Interviewer: The target is a bacterial cytochrome oxidase subunit II copper A binding domain-containing protein.

Target sequence: MKYKILLLCFFILSGCAAVQKDKFLKGMPPDAPVQNIHMTAKRYEYTPDVVLVKQGTHVILEIESLDITHGFKIGQYGINVTIPEKEKVTVEFYAREPGTYPFKCSHFCGFGHFGMNGKLIVE

Starting minibinder: DEEKERQLDEVYDLMRRLMNRIKRLLRRLKRSKSRRERRRLRRQIRRLIRLMLRANRFKERIHASEDGSEEAHAAAQAEIAELQAEAERLLAEQ

The two are predicted to dock like this:
């Protein structure tokens, strides 16, 4: 309990985290349509492992770990987050450019770790 | 911090190379009937696993670090070079 409470206080006090979130929303118009997406992570897959979003959308991606700690990295968006064991993390970004953007597990999770990946498709 | 992310990717790729070799050696070990070869393969696999876990501990430390200074990047790069050198020594064994 103390460890989780202390982590929450640290994140609340960190101005750097707020700046990094705004970075992912750079150039987004205030009236951009919102796309809410839920994803689960478990050894060794994301569900879904293909995420389709419309260009110009404010994407709110919630990632839940069903087992152990996992990572989620989309290199082209500069997103690299840790999803603690049995917890949820929310990532927000603006899907500015059409394309296919690979994502992968960035927290070693065992034998199948290097095959745990997927794609964000913006069209 | 773009340099930090590049360094994390470098370690990720190193770990992937080690895992691919471990998987290949495990398949060879499964098929081997020679006691001498099996002992040699087990030693190689253990060394590769130890190096991969060492690389992972370093990667986690760098990911958690908030120090984006050039000194921190240089120190991380030196440690990556040490991991790469040991990996080349182990991957050269056959």
């Amino acid at each position: 309990m103390k460890y989780k409470i202390l982590l929450l206080c640290f994140f609340i006090l960190s101005g750097c985290a707020a700046v990094q979130k705004d970075k992912f929303l750079k150039g987004m118009p205030p009236d951009a349509p919102v796309q809410n997406i839920h994803m689960t992570a478990k050894r060794y897959e994301y569900t879904p492992d293909v995420v389709l979003v419309k260009q110009g959308t404010h994407v709110i991606l919630e990632i839940e770990s069903l087992d152990i700690t996992h990572g989620f990295k989309i290199g082209q968006y500069g997103i690299n987050v840790t999803i603690p064991e049995k917890e949820k993390v929310t990532v927000e970004f603006y899907a500015r450019e059409p394309g296919t953007y690979p994502f992968k597990c960035s927290h070693f999770c065992g034998f199948g770790h290097f095959g745990m990946n997927g794609k964000l498709i913006v069209e | 911090d773009e340099e930090k992310e590049r360094q994390l990717d470098e370690v990720y790729d190193l770990m992937r190379r080690l895992m691919n070799r471990i998987k290949r050696l495990l398949r060879r070990l499964k098929r081997s009937k020679s006691r001498r070869e099996r002992r040699r393969l087990r030693r190689q696999i253990r060394r590769l696993i130890r190096l991969m876990l060492r690389a992972n501990r370093f990667k986690e430390r760098i990911h958690a670090s908030e120090d984006g200074s050039e000194e921190a990047h240089a120190a991380a790069q030196a440690e990556i070079a040490e991991l790469q050198a040991e990996a080349e020594r182990l991957l050269a064994e056959q």

Designer: All structures and binding outcomes here come from computation rather than experiment.

Interviewer: With the starting design as the reference, what does E5D in helix 1 do?

Designer: It is expected to reduce affinity. Binder E5 forms a salt bridge with target K73 and a hydrogen bond with target N80. Aspartate keeps the charge but only grazes K73, probably because it is one carbon shorter. A new hydrogen bond from binder E60 to target H107 apparently doesn't compensate.

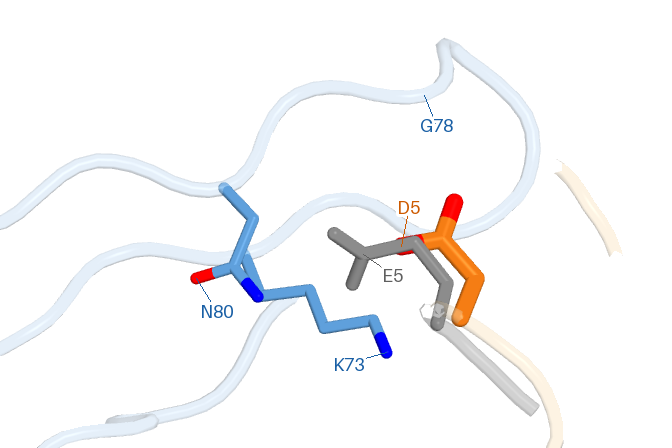
E5D near target K73 and N80, with the old side chain gray, the new one orange and target residues blue. In every panel, a dashed line is a polar contact in that particular model; the text counts only contacts that most of the models share.

Interviewer: What about Y12T, further along that helix?

Designer: This variant is expected to be a weaker binder. The tyrosine rests against target K104 and F114. Threonine may be too small to cover them, though the variant has no reliable bound model to check.

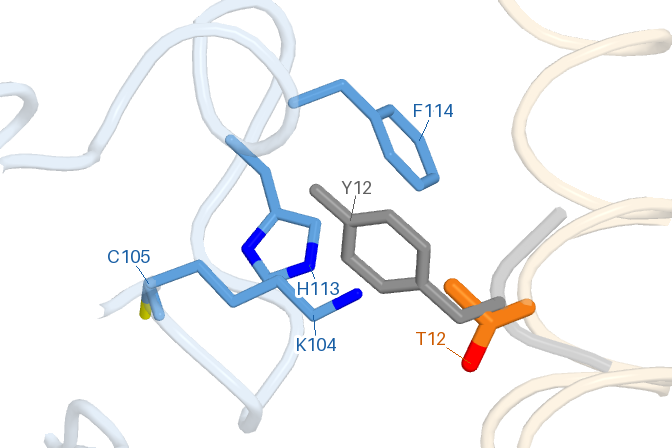
Y12T beside target K104 and F114.

Interviewer: And M19I/H63N, in helices 1 and 2?

Designer: The pair is predicted to be strongly deleterious. Binder M19 nestles among target F108, F111 and F114, while binder H63 only brushes target N80 and T82. The variant's placement is uncertain, and this pair alone can't show which edit is responsible.

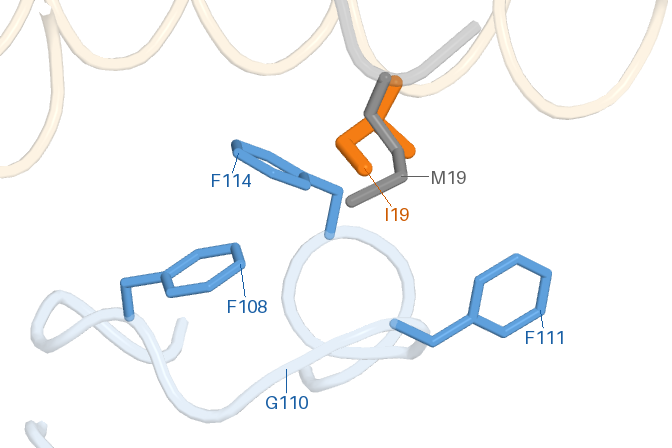
M19I among target F108, F111 and F114.

Interviewer: Suppose H63N comes with a loop edit, as H63N/E66K?

Designer: That is predicted to be neutral, and it isn't kept. Binder N63 gains a hydrogen bond to target N80 while binder E5 loses its own, perhaps an even trade. Position 66 has no lasting target contact with either charge.

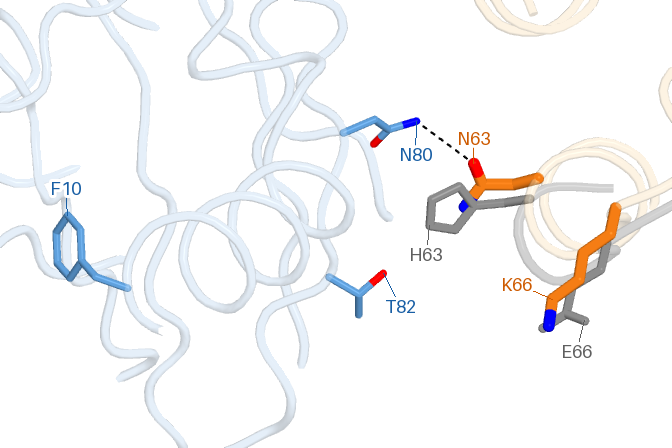
H63N/E66K with target N80 and T82.

Interviewer: What does M19I do alone?

Designer: It is expected to reduce affinity sharply, enough to account for the M19I/H63N result. No dependable pose emerges. My inference is that flexible methionine threads between the three target phenylalanines in a way that shorter, branched isoleucine cannot.

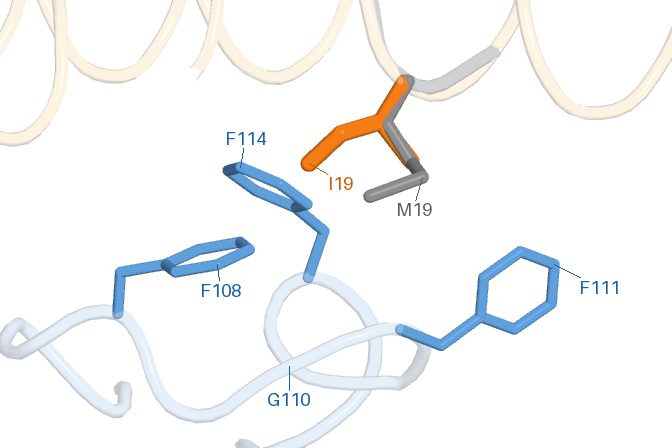
M19I overlaid on the reference pose, with target F108, F111 and F114.

Interviewer: How does M15Y in helix 1 fare?

Designer: It is expected to be a much weaker binder. M15 lies against target F108 and F114. A rigid ring with a polar hydroxyl may not fit that greasy space, although the variant can't be placed with confidence.

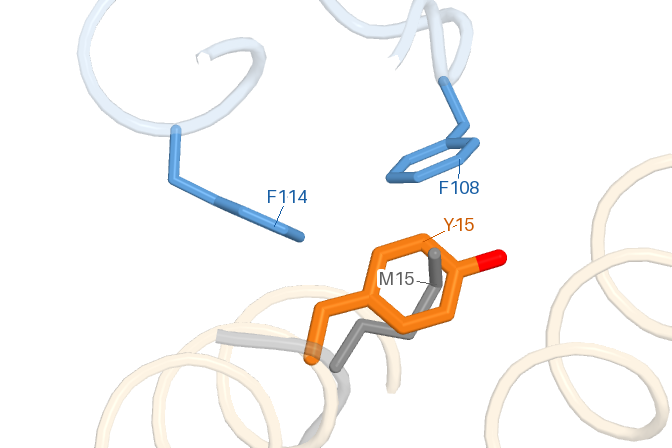
M15Y overlaid on the reference pose, with target F108 and F114.

Interviewer: What happens with R16Y/N56Q?

Designer: A large reduction in affinity is expected. In the reference, binder R16 leans on target F114, and N56 in helix 2 meets target F108. Either a ring at 16 or a longer amide at 56 could crowd them, but the new geometry is unresolved and neither edit is isolated.

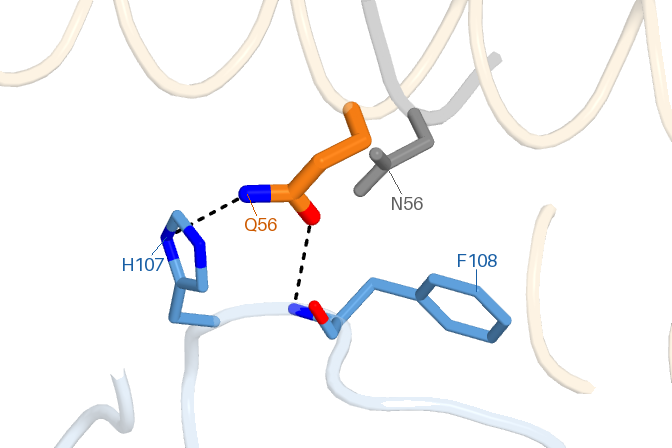
N56Q near target H107 and F108.

Interviewer: And Y12F?

Designer: It is predicted to be deleterious. Phenylalanine still covers target K104 and F114 and also touches target H113, so the contacts don't explain the loss. Tyrosine's hydroxyl, the only chemical difference, seems to contribute.

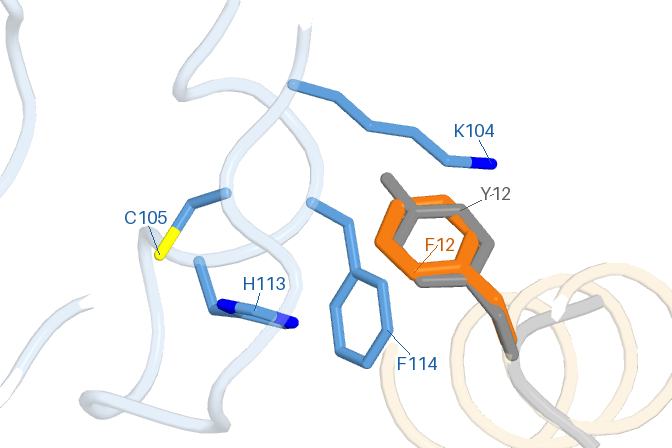
Y12F with target K104, H113 and F114.

Interviewer: What about two charge reversals, D9K/E66K?

Designer: They are expected to reduce affinity greatly. D9 in helix 1 forms salt bridges with target K73 and K104, both of which would tend to repel a lysine. There is no trustworthy new pose, but D9K is the likelier cause, since E66K is also in the neutral pair.

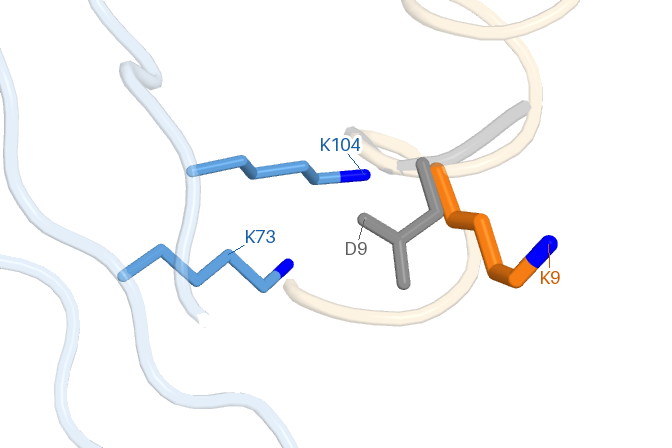
D9K overlaid on the reference pose, with target K73 and K104.

Interviewer: How does Y12I/N56M compare with the reference?

Designer: It is expected to be a far weaker binder, with no well-defined complex. Isoleucine removes the ring that covers target K104 and F114, and methionine adds length beside target F108. Either could contribute.

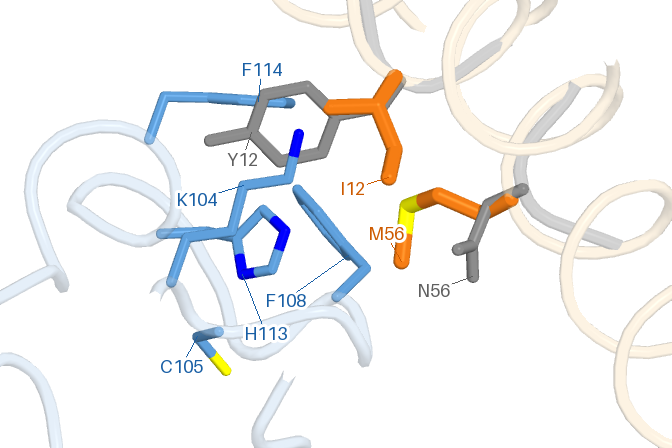
Y12I/N56M overlaid on the reference pose, with target K104, F108 and F114.

Interviewer: And E5Q/M19F?

Designer: That combination is predicted to be highly deleterious. Glutamine lacks the charge that pairs with target K73, and phenylalanine may be too stiff for the target's aromatic cluster. The binding mode is uncertain, and I can't separate the effects.

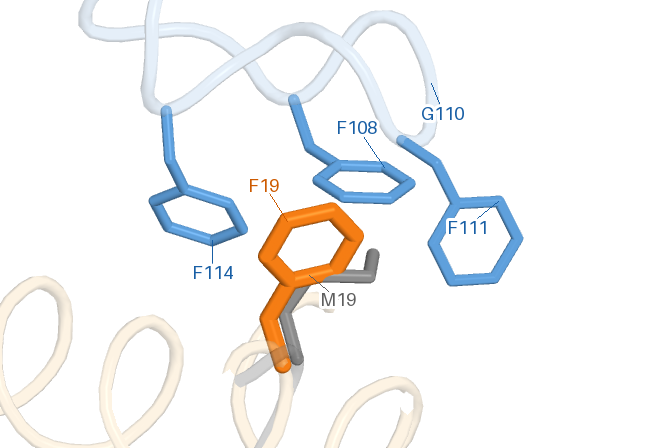
M19F among target F108, F111 and F114.

Interviewer: What does E5T/E66Y give?

Designer: It too is expected to be a much weaker binder, and it has no reliable placement. Short, uncharged threonine can't replace the salt bridge to target K73. That seems more relevant than the loop edit, though neither appears alone.

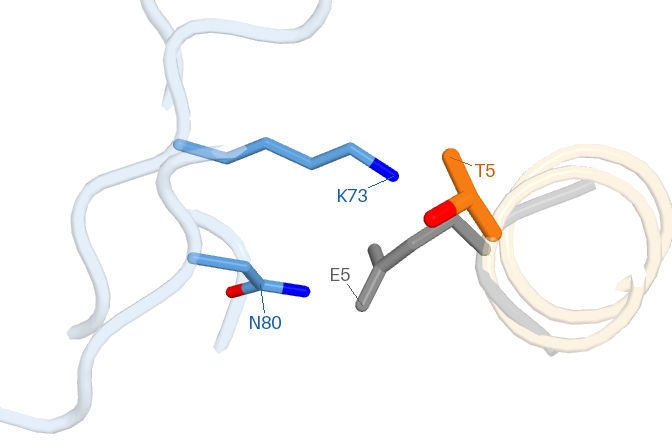
E5T overlaid on the reference pose, with target K73 and N80.

Interviewer: And R16L/E66D?

Designer: These edits are expected to reduce affinity substantially. Arginine's long chain and flat, charged tip can suit an aromatic ring like target F114, and leucine offers neither. I suspect that edit, as binder E66 has no stable contact, but it isn't isolated and the pose is unresolved.

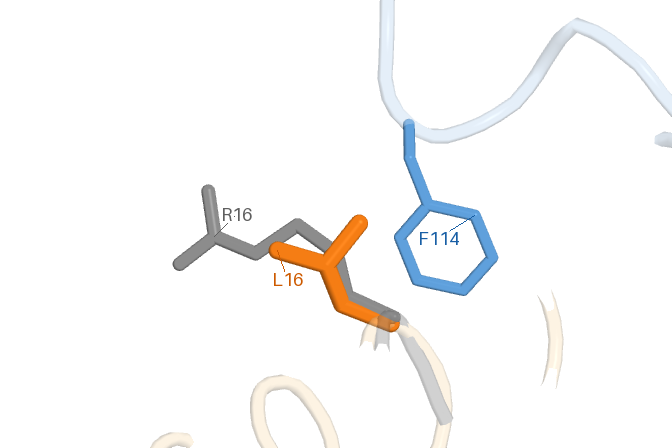
R16L beside target F114.

Interviewer: What is the prediction for D9N/M15F?

Designer: It is predicted to be strongly deleterious. The binder loses a charge facing target K73 and K104, and again puts a ring where methionine meets target F108 and F114. No credible complex shows how either is accommodated.

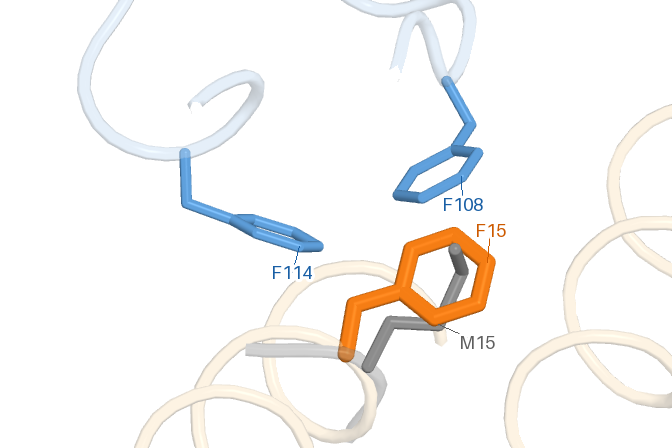
M15F overlaid on the reference pose, with target F108 and F114.

Interviewer: How about N56A?

Designer: It is expected to enhance affinity, and this variant becomes the reference. Alanine still touches target F108, and binder L53 now joins it. Binder E60 also settles against target H107 and hydrogen bonds to it. A small, helix-favoring residue plausibly lets helix 2 sit more snugly on this target loop.

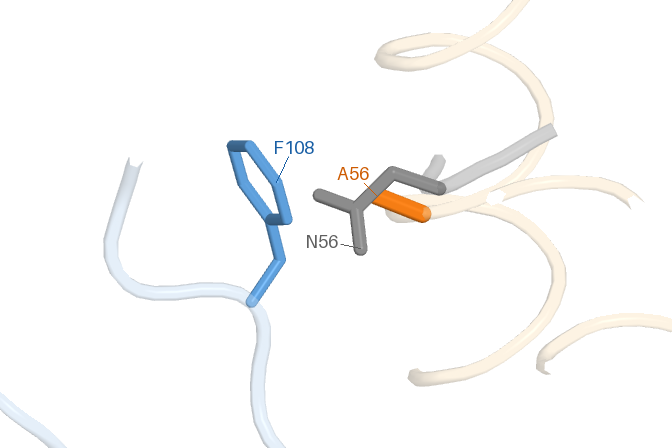
N56A beside target F108.

Interviewer: With A56 in place, what does Y12W/M19V do?

Designer: The variant is expected to be a far weaker binder. Tryptophan keeps the contacts with target K104 and F114 and adds a hydrogen bond to the backbone of target C105. However, valine reaches only target F111 and F114, missing F108. Binder L26 also loses F111, and binder L53 loses F108. The thinner packing suggests M19V, echoing M19I, but tryptophan may share the blame.

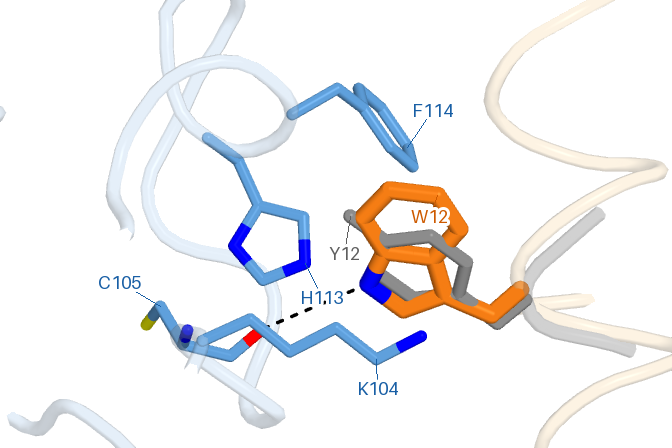
Y12W with target K104, C105 and F114.

Interviewer: And D9N by itself?

Designer: It is expected to reduce affinity markedly. The salt bridges to target K73 and K104 give way to a hydrogen bond with K73. Binder E5 also loses its bond to target N80, and binder K23 its packing against target F111. Asparagine is about aspartate's size, so charge is probably what matters.

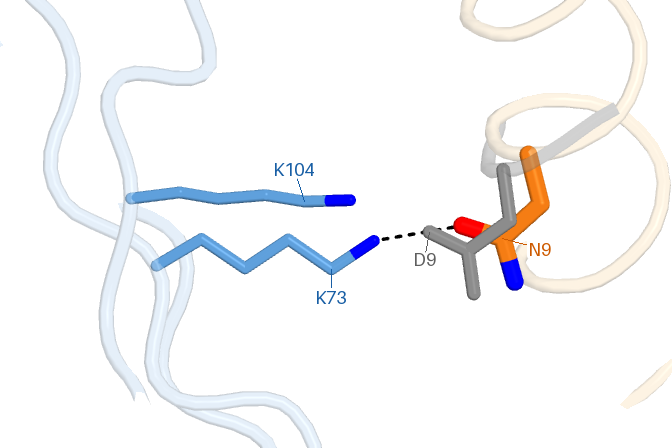
D9N with target K73 and K104.

Interviewer: What about L8E/E71A, in helices 1 and 3?

Designer: The pair is predicted to be strongly beneficial, and both edits are kept. Binder L8 scarcely reaches target N80, whereas glutamate hydrogen bonds to it. In exchange, binder E5 and H63 lose their hydrogen bonds to N80, the latter to its backbone, and binder D9 loses its salt bridge to target K104. Position 71 has no persistent contact before or after. L8E is therefore the likelier contributor, but it isn't isolated, and the contacts don't fully explain so large a gain.

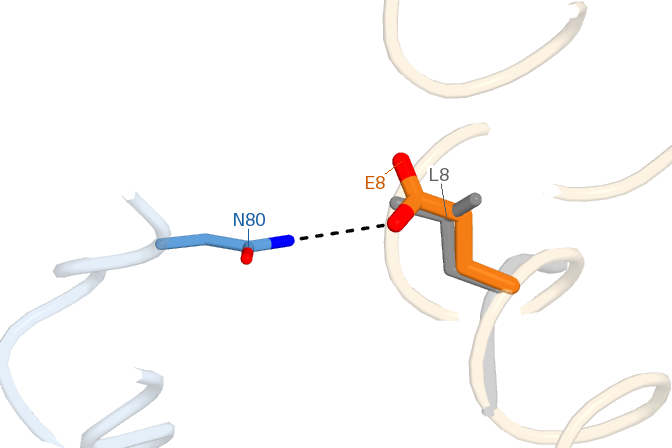
L8E beside target N80.

Interviewer: Which design comes out best overall?

Designer: The one carrying L8E/N56A/E71A, which is expected to be a much stronger binder than the start and has a confidently modelled interface.

Its sequence: DEEKERQEDEVYDLMRRLMNRIKRLLRRLKRSKSRRERRRLRRQIRRLIRLMLRAARFKERIHASEDGSEAAHAAAQAEIAELQAEAERLLAEQ

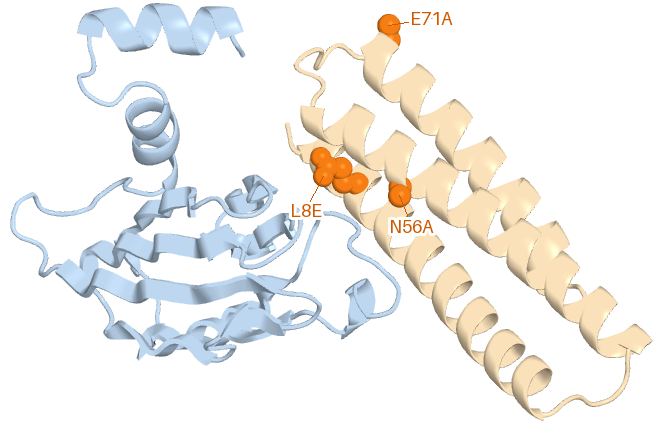
The final complex, with the target pale blue, the binder pale orange and the L8E/N56A/E71A side chains as orange spheres.

Interviewer: So what does this target want from a binder?

Designer: The predictions favor close packing around target F108, F111 and F114. On binder helix 1, that means flexible methionines at 15 and 19, tyrosine at 12 and arginine at 16, with K23 and L26 against F111. On helix 2, they favor a small alanine at 56, joining M52 and L53 against F108, while K59 hydrogen bonds to the backbone of target S106 and E60 to target H107.

Along the target's strands, they favor acidic binder residues: E5 and D9 paired with K73, and probably E8 for N80. They disfavor shortening E5, removing the charge at 9 and replacing Y12, even with phenylalanine. Rings at 15 and branched side chains at 19 also fare poorly, so being hydrophobic seems insufficient without a matching shape. Longer residues at 56 and replacements for R16 look risky too, though that evidence comes only from paired edits.